Nanobody design against the ATP synthase epsilon chain

The target is the epsilon chain of ATP synthase from the Bacteroidota/Chlorobiota group. Its binding site spans strands carrying Val45, Thr47, Phe71 and Leu82, with loops contributing Pro14, Ser31, Lys32 and Glu84.

Target sequence: MEQEKILDVEIVTPQMVIYEGKAQSVSVPGSKSPFQILNNHAPIVSTLDVGLTKIVDESGKLLLFATGSGFTEVHRNKISILVESAFDSAELNSEEIRSELAKAKELFKAQKTAEYEMAVLEIENKLKVAEKARN

The starting nanobody: QVQLQESGGGLVQAGGSLRLSCAASGNTSSIKAMGWYRQAPGKEREFVAGIFEQLTKYADSVKGRFTISRDNAKNTVYLQMNSLKPEDTAVYYCAADTRDDKESYWGQGTQVTVSS

Predicted structure:
């Protein structure tokens, strides 16, 4: 593996900055498959789907985030991950998420809107990420 | 395939305004994120603004002066450029990312020239 230069990374939602720090590598949930962002990545916007964002910080620690839809913008060593929602796996509780998921599924069952469907997908993603972080 | 066509460039005095348009055609339902880039002579192409649904991002050099917006019914993205400066002189490119593949699509570019 080539040694990668340190990246400046932020994960931002409309409400707040969820993560801001330096990283060895970043993996984001691209529309078809996850892809890793490298320092020499071409400067272009890329669409992100609901999924898993991984950061290996400057100390080599793996950080896992459940992220919603959005996009990433890369310029030199600066990576901006702009998503509709983001949750640090360290703050996720599987029991609470299962309860949240059951409620969201009942709302979607009662009224099949795109908004309720997206909510179910995002909560399912939170559960997957929470369980991945424990294993 | 997706095709992108920019328009709205031209010559303008410093302090003036221009609105760029980027009309998308072809398989437009596959388009998700879109953005504007610019390239001045002898320089690398640089990010100007990006949009995905309600999420927007701007380069620091244009924050507060430029606004990106999108009309999904017309499959068109816009860049409203106010308070233009000579350093904004560049070819402006529209870019789109699609769901169907990992390729990015670029327009041919539109020249913006800001005179002092």
């Amino acid at each position: 593996m080539e040694q990668e230069k340190i990246l400046d990374v932020e994960i931002v939602t409309p409400q707040m900055v969820i993560y801001e720090g330096k990283a060895q590598s970043v993996s984001v949930p691209g529309s078809k498959s996850p892809f890793q962002i490298l320092n020499n990545h071409a400067p272009i916007v890329s669409t992100l789907d609901v999924g898993l964002t991984k950061i290996v910080d400057e100390s080599g620690k793996l950080l896992l985030f459940a992220t919603g839809s959005g996009f990433t913008e890369v310029h030199r060593n600066k990576i901006s991950i702009l998503v509709e929602s983001a949750f640090d796996s360290a703050e996720l509780n599987s029991e609470e998420i299962r309860s949240e998921l059951a409620k969201a599924k009942e709302l979607f069952k009662a009224q099949k809107t795109a908004e309720y469907e997206m909510a179910v997908l995002e909560i399912e993603n939170k559960l997957k990420v929470a369980e991945k972080a424990r294993n | 395939q997706v095709q992108l066509q920019e328009s709205g460039g031209g010559l303008v005095q410093a302090g003036g305004s221009l609105r760029l348009s980027c009309a998308a055609s072809g398989n437009t339902s596959s388009i998700k994120a879109m953005g504007w880039y610019r390239q001045a002579p002898g320089k690398e192409r640089e990010f100007v603004a990006g949009i995905f649904e309600q999420l927007t991002k701007y380069a620091d050099s244009v924050k507060g002066r430029f606004t990106i917006s999108r009309d999904n019914a017309k499959n068109t993205v816009y860049l409203q450029m106010n308070s233009l400066k000579p350093e904004d002189t560049a070819v402006y490119y529209c870019a789109a990312d699609t769901r169907d593949d990992k390729e990015s699509y670029w327009g041919q570019g539109t020249q913006v020239t800001v005179s002092s």

Numbering runs sequentially along each chain, not by an antibody scheme. Every structure and binding effect here is predicted, and none is measured. Each round makes swaps in the binder and is compared with the baseline, the best design so far.

1. Q: What happens with methionine 34 to valine and aspartate 97 to glutamine? Met34 grazes target Val45, while Asp97, in CDR3, rests on target Ser46 and hydrogen-bonds to Thr47. A: Computed binding goes down sharply, and no reliable pose emerges. Removing the carboxylate may disturb the bonds to Thr47, though the two swaps cannot be separated.

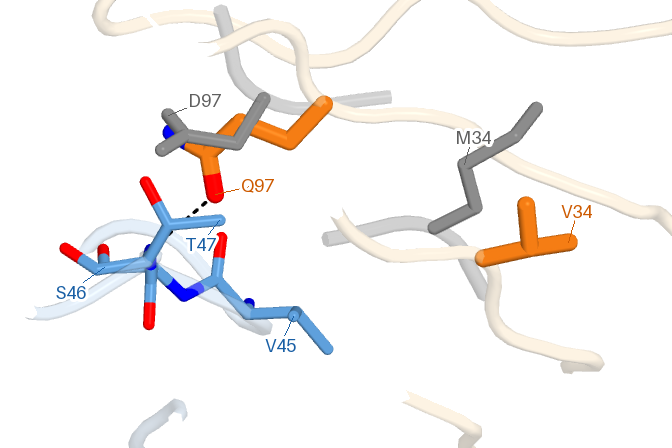
Aspartate 97 to glutamine and methionine 34 to valine beside target Val45, Ser46 and Thr47, with old side chains gray, new ones orange and target residues blue. The close-ups each come from a single predicted structure, whose polar contacts are dashed; some don't hold up in repeat predictions, and the text doesn't count them.

2. Q: How about lysine 57 to arginine with lysine 102 to asparagine? In CDR2, Lys57 forms a salt bridge with target Glu10 and lies against Phe71, Ser80 and Leu82. The binder's Lys102 has no lasting contact. A: The pair underperforms badly in silico, with no dependable placement. Arginine keeps the charge, but its broader tip may fit less well.

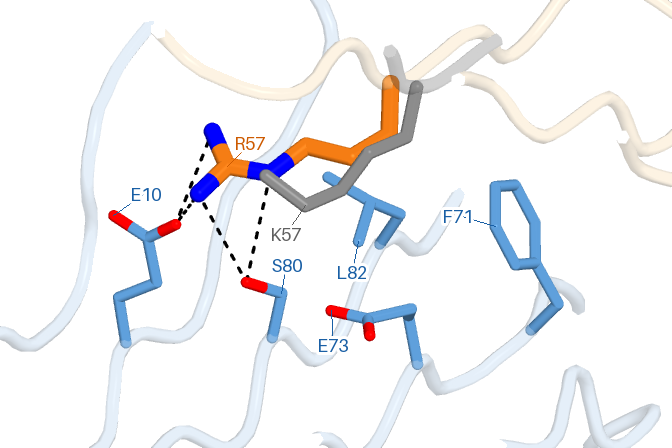
Lysine 57 to arginine near target Glu10, Phe71 and Leu82.

3. Q: What follows from aspartate 97 to lysine and arginine 99 to serine? Asp97 bonds to target Thr47, and Arg99 only brushes target Ser31 and Lys32. A: These swaps are expected to hurt greatly, and the binder's position becomes uncertain. Lysine cannot accept hydrogen bonds through its side chain as aspartate does, which may contribute.

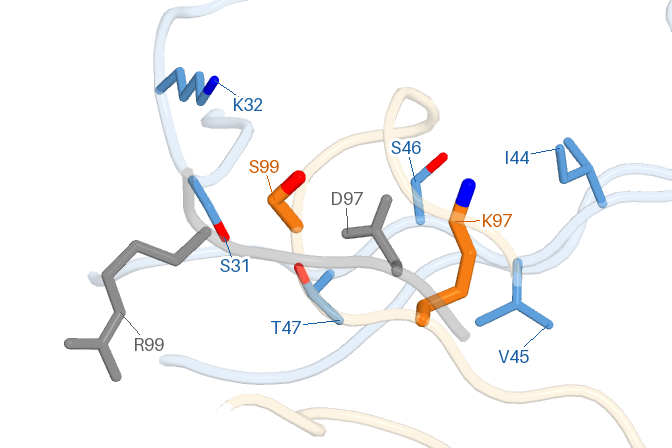
Aspartate 97 to lysine and arginine 99 to serine, with target Ser31, Lys32 and Thr47.

4. Q: What of glycine 50 to lysine and aspartate 97 to glutamate? Gly50 scarcely reaches target Val45 and Phe71, and Asp97 hydrogen-bonds to target Thr47. A: Together they are expected to reduce affinity. Lys50 packs against Val45 and Phe71, but Glu97 touches Thr47 without bonding, and the binder's Lys32 and Ala33 lose hold of that threonine. The longer side chains may push the binder away from this strand.

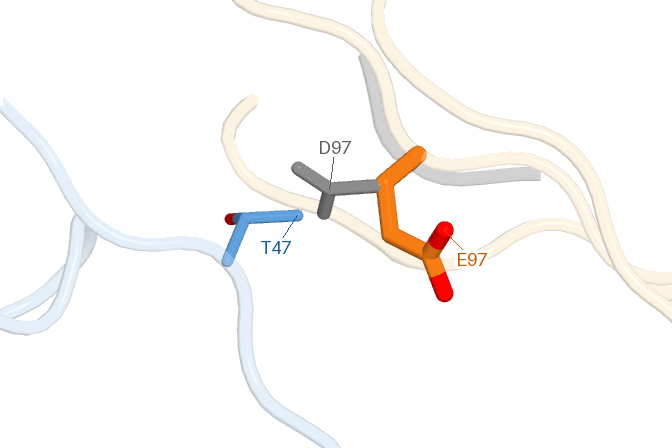
Aspartate 97 to glutamate at target Thr47, with the old binder overlaid on the new pose.

5. Q: Where do leucine 55 to isoleucine and lysine 57 to arginine lead? Leu55 sits among target Pro14, Phe71, Val83 and Glu84, and Lys57 pairs with target Glu10. A: Computed binding falls steeply, leaving no trustworthy pose. Both swaps preserve chemical character, so CDR2 may be sensitive to shape. Isoleucine, for instance, branches closer to the backbone than leucine.

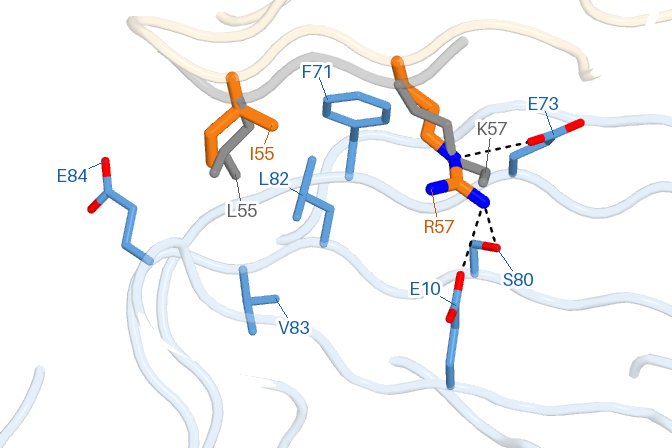
Leucine 55 to isoleucine and lysine 57 to arginine, with target Glu10, Phe71, Val83 and Glu84.

6. Q: What do leucine 55 to phenylalanine and arginine 99 to lysine do? Leu55 nestles by target Pro14 and Phe71, while Arg99 skims target Ser31 and Lys32. A: A large drop in affinity is predicted, and the complex is poorly defined. A rigid ring may be too bulky for the leucine's place.

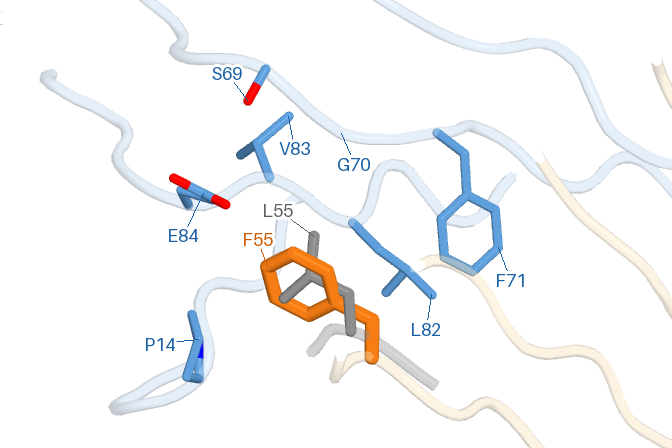
Leucine 55 to phenylalanine among target Pro14, Phe71, Val83 and Glu84.

7. Q: How do alanine 33 to glutamate and phenylalanine 52 to methionine fare? Ala33, in CDR1, touches target Val45, Thr47 and Phe71, and its backbone bonds to Thr47. Phe52 covers target Thr47, Ser69, Gly70 and Phe71. A: The variant underperforms in silico. The pose shifts, Glu33 keeps only packing against Thr47 and Phe71, and Met52 loses Thr47. The binder's Lys32 gains a salt bridge with target Asp49, but this may not offset placing a charge beside Phe71 and giving up a flat ring.

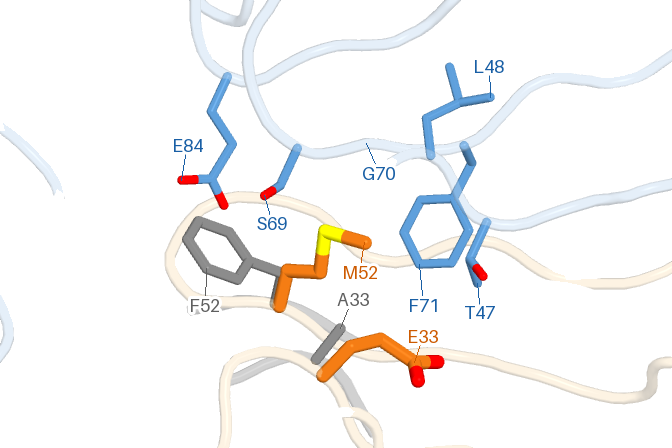
Phenylalanine 52 to methionine and alanine 33 to glutamate near target Thr47, Gly70 and Phe71, with the old binder overlaid on the new pose.

8. Q: Suppose leucine 55 to phenylalanine comes with aspartate 100 to glutamate? Leu55 contacts target Pro14, Phe71, Val83 and Glu84, whereas Asp100 hardly meets target Lys32. A: This is expected to hurt severely, and no convincing pose forms. Phe55 has now fared alike with two different partners, making its bulk the likelier cause.

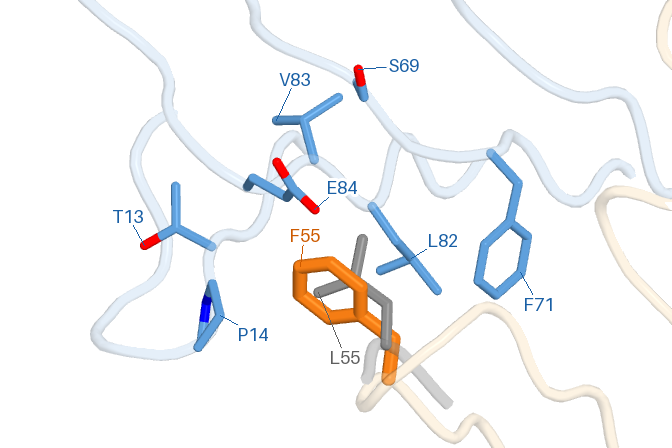
Leucine 55 to phenylalanine, with target Pro14, Phe71, Leu82 and Val83.

9. Q: What comes of lysine 57 to arginine with arginine 99 to asparagine? Lys57 crosses target Phe71 and Leu82 and pairs with Glu10, and Arg99 lightly touches target Ser31 and Lys32. A: Computed binding goes down. Arg57 keeps the salt bridge and hydrogen-bonds to target Ser80, but also approaches the positive target Lys78. Asn99 stays peripheral. Repulsion could help explain why all three Arg57 variants trail the baseline.

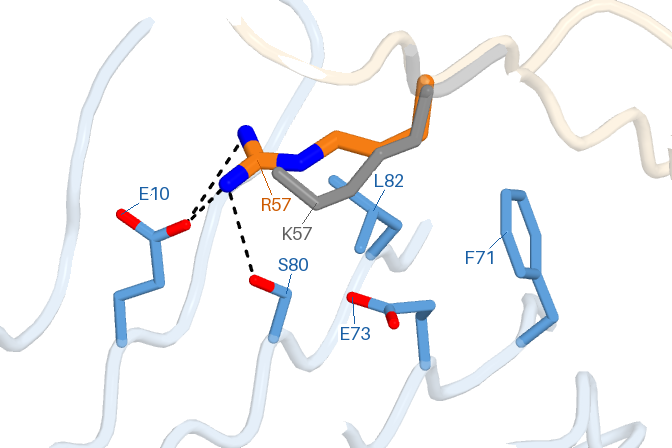
Lysine 57 to arginine beside target Glu10, Phe71, Ser80 and Leu82.

10. Q: What about alanine 33 to serine and glutamate 53 to methionine? Ala33 meets target Val45, Thr47 and Phe71, and Glu53 lies near the similarly charged target Glu84. A: The design underperforms by a wide margin in silico and has no settled pose. A hydroxyl beside Phe71 may cost more than removing the repulsion gains, although neither swap is tested alone.

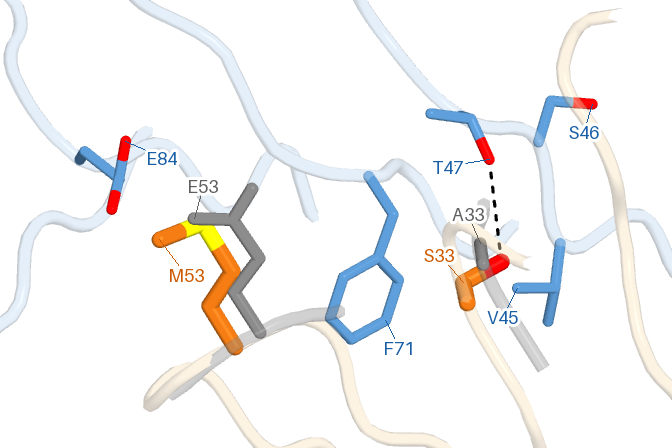
Alanine 33 to serine and glutamate 53 to methionine, with target Thr47, Phe71 and Glu84.

11. Q: What results from methionine 34 to valine and arginine 99 to glutamine? Met34 is in faint contact with target Val45, as is Arg99 with target Ser31 and Lys32. A: The pair is expected to enhance affinity, and both swaps enter the baseline. Val34 remains marginal, while Gln99 settles against Ser31. The binder's Lys57 gains target Glu73 and its Ala95 gains target Ile44, though its Phe47 loses Val45. Glutamine's reach and neutrality may suit a loop bearing a lysine. Val34 also appeared in round 1, which casts suspicion on Gln97 there.

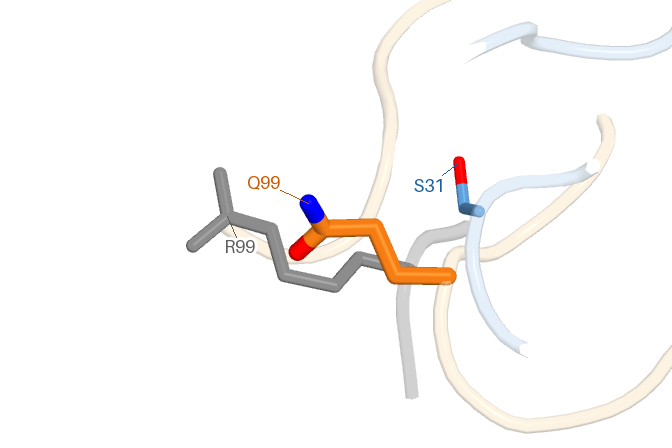
Arginine 99 to glutamine at target Ser31.

12. Q: How does the new baseline respond to leucine 55 to glycine and serine 104 to glycine? Leu55 packs by target Pro14 and Phe71, and Ser104 leans on target Ile44. A: Computed binding goes far down, without a credible pose. Removing both side chains probably sacrifices packing and loosens two loops.

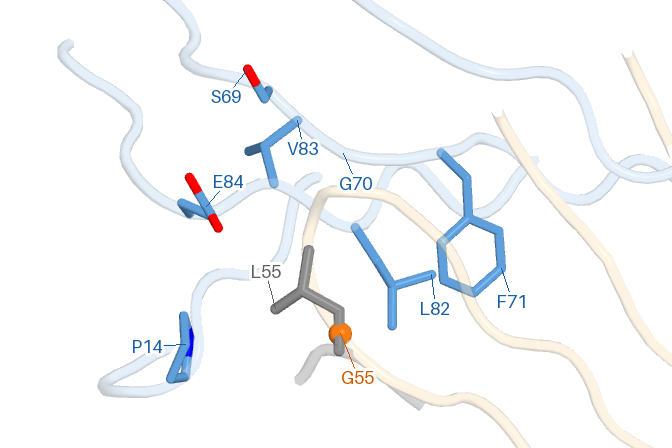
Leucine 55 to glycine near target Pro14, Phe71 and Val83, with the variant overlaid on the earlier design's pose.

13. Q: What happens with alanine 33 to leucine and valine 34 to methionine? Ala33 contacts target Val45, Thr47 and Phe71, with a backbone bond to Thr47, while Val34 grazes target Val45. A: This design outperforms the baseline in silico and replaces it, retaining Gln99. In a shifted pose, Leu33 packs against Thr47 and Phe71 without the backbone bond, and the restored Met34 makes no steady contact. The binder's Asp60 gains a salt bridge with target Lys78 and its Leu55 reaches target Leu82, while its Tyr37 releases target Pro43. Leucine's larger nonpolar surface plausibly suits Phe71, but the gain belongs to the pair.

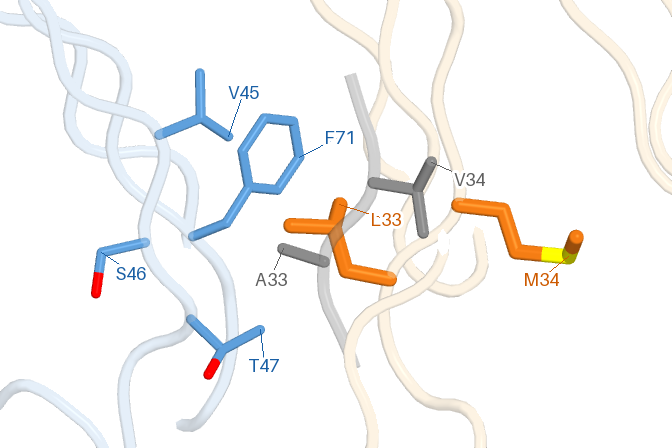
Alanine 33 to leucine and valine 34 to methionine beside target Val45, Thr47 and Phe71.

14. Q: What of aspartate 97 to tyrosine and lysine 102 to glutamate? In this pose Asp97 only skims target Val45 and Thr47, while Lys102 lies along target Ser31 and Lys32 and bonds to the Ser31 backbone. A: The swaps are expected to hurt. Tyr97 packs against Val45, and Glu102 bonds to the backbone of both loop residues while packing only on Lys32. These contacts do not readily explain the loss.

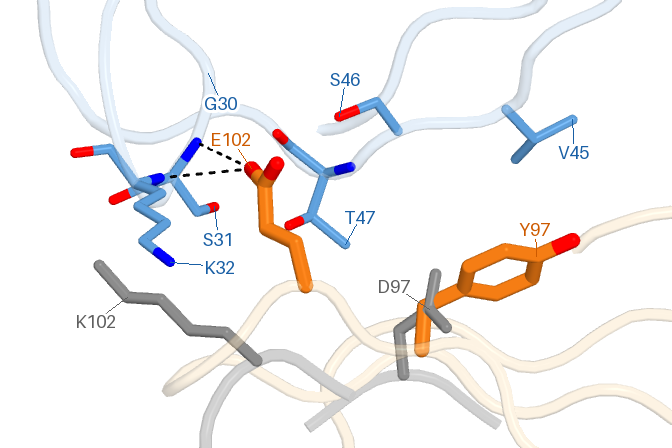
Lysine 102 to glutamate and aspartate 97 to tyrosine, with target Ser31, Lys32, Val45 and Thr47.

15. Q: Where do leucine 33 to tyrosine and lysine 57 to glutamate lead? Leu33 rests on target Thr47 and Phe71. Lys57 now lies against target Phe71, Glu73 and Leu82 and hydrogen-bonds to Ser80. A: They are expected to reduce affinity greatly, and no reliable pose remains. Glu57 would bring negative charge near target Glu10 and Glu73, and Tyr33 may be too large.

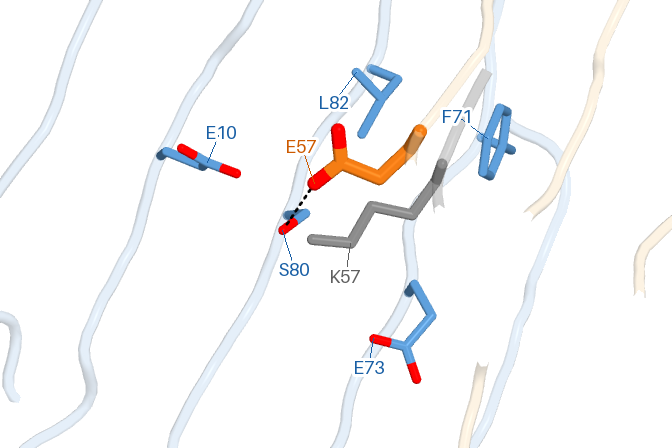
Lysine 57 to glutamate near target Glu10, Phe71, Glu73 and Ser80.

16. Q: How do glutamate 53 to asparagine and leucine 55 to valine fare? Glu53 faces the like charge of target Glu84, and Leu55 touches target Pro14, Leu82, Val83 and Glu84. A: Computed binding goes down. Asn53 hydrogen-bonds to Glu84, and Val55 keeps the same neighbors. The shorter valine may fill the space less snugly.

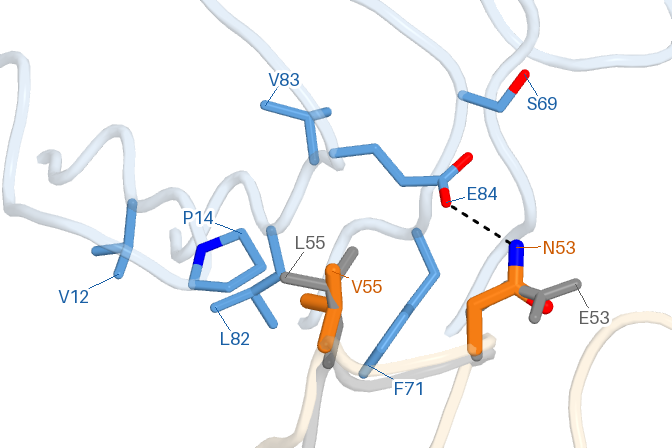
Leucine 55 to valine and glutamate 53 to asparagine, with target Pro14, Leu82, Val83 and Glu84.

17. Q: What follows from leucine 33 to alanine and lysine 57 to isoleucine? Both old residues contact target Phe71, Leu33 also touching Thr47 and Lys57 bonding to Ser80. A: The variant underperforms heavily in silico, and its placement is uncertain. Earlier baselines held a pose with Ala33, so suspicion falls on Ile57, which lacks lysine's reach and charged tip.

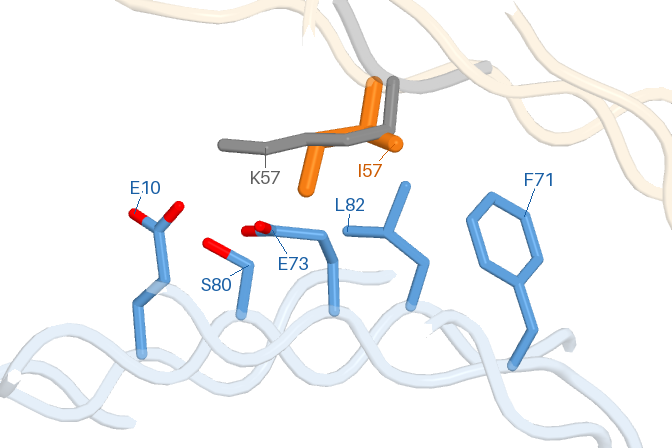
Lysine 57 to isoleucine among target Phe71, Glu73, Ser80 and Leu82.

18. Q: What do glutamate 53 to asparagine and lysine 102 to arginine do? Glu53 sits near target Glu84, and Lys102 contacts target Ser31 and Lys32. A: Computed binding is essentially unchanged, so the baseline stays. Asn53 again bonds to Glu84, while Arg102 trades Ser31 for a backbone hydrogen bond with Lys32. Unless these effects cancel, asparagine is tolerated, pointing to Val55 as the cost in round 16.

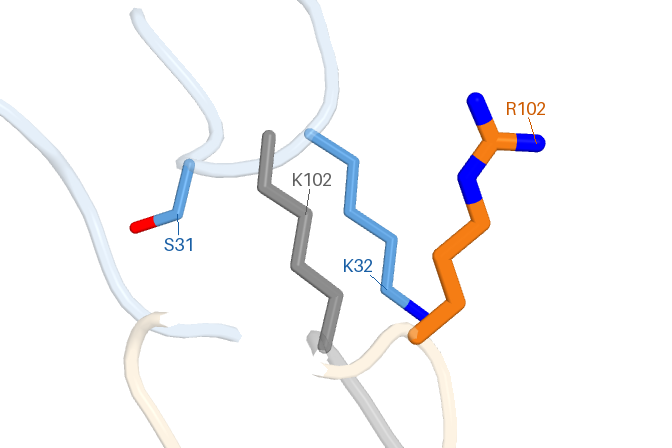
Lysine 102 to arginine beside target Ser31 and Lys32.

The best design is the one from round 13, which carries alanine 33 to leucine and arginine 99 to glutamine. It far outperforms the start in silico, and its interface is predicted with confidence.

Final sequence: QVQLQESGGGLVQAGGSLRLSCAASGNTSSIKLMGWYRQAPGKEREFVAGIFEQLTKYADSVKGRFTISRDNAKNTVYLQMNSLKPEDTAVYYCAADTQDDKESYWGQGTQVTVSS

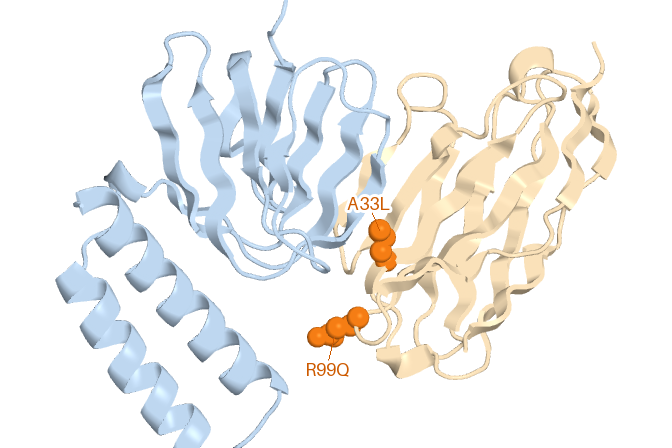
The final complex, with the target pale blue, the binder pale orange and side chains that differ from the start as orange spheres.

What does this target want? The predictions favor nonpolar packing around its Phe71, with polar contacts at the edges. On the binder, that means leucine at 33 against target Thr47 and Phe71, phenylalanine at 52 over target Ser69, Gly70 and Phe71, and leucine at 55 between target Pro14 and Leu82. The binder's Phe47 covers target Val45 and Glu73. Position 57 favors lysine, whose long chain crosses target Phe71 and whose tip bonds to Ser80. At the rim, the binder's Asp60 pairs with target Lys78, and its Lys102 holds the target's Ser31 loop. Neutral glutamine appears to suit binder position 99, while 53 and 102 seem to allow some variation.

Because the swaps come in pairs, what to avoid is an inference. The predictions disfavor polar or aromatic residues at binder position 33, a change of size or branching at 55, and replacing Lys57, even with arginine. They also give no support for replacing the binder's Asp97, although it makes little contact in the final pose.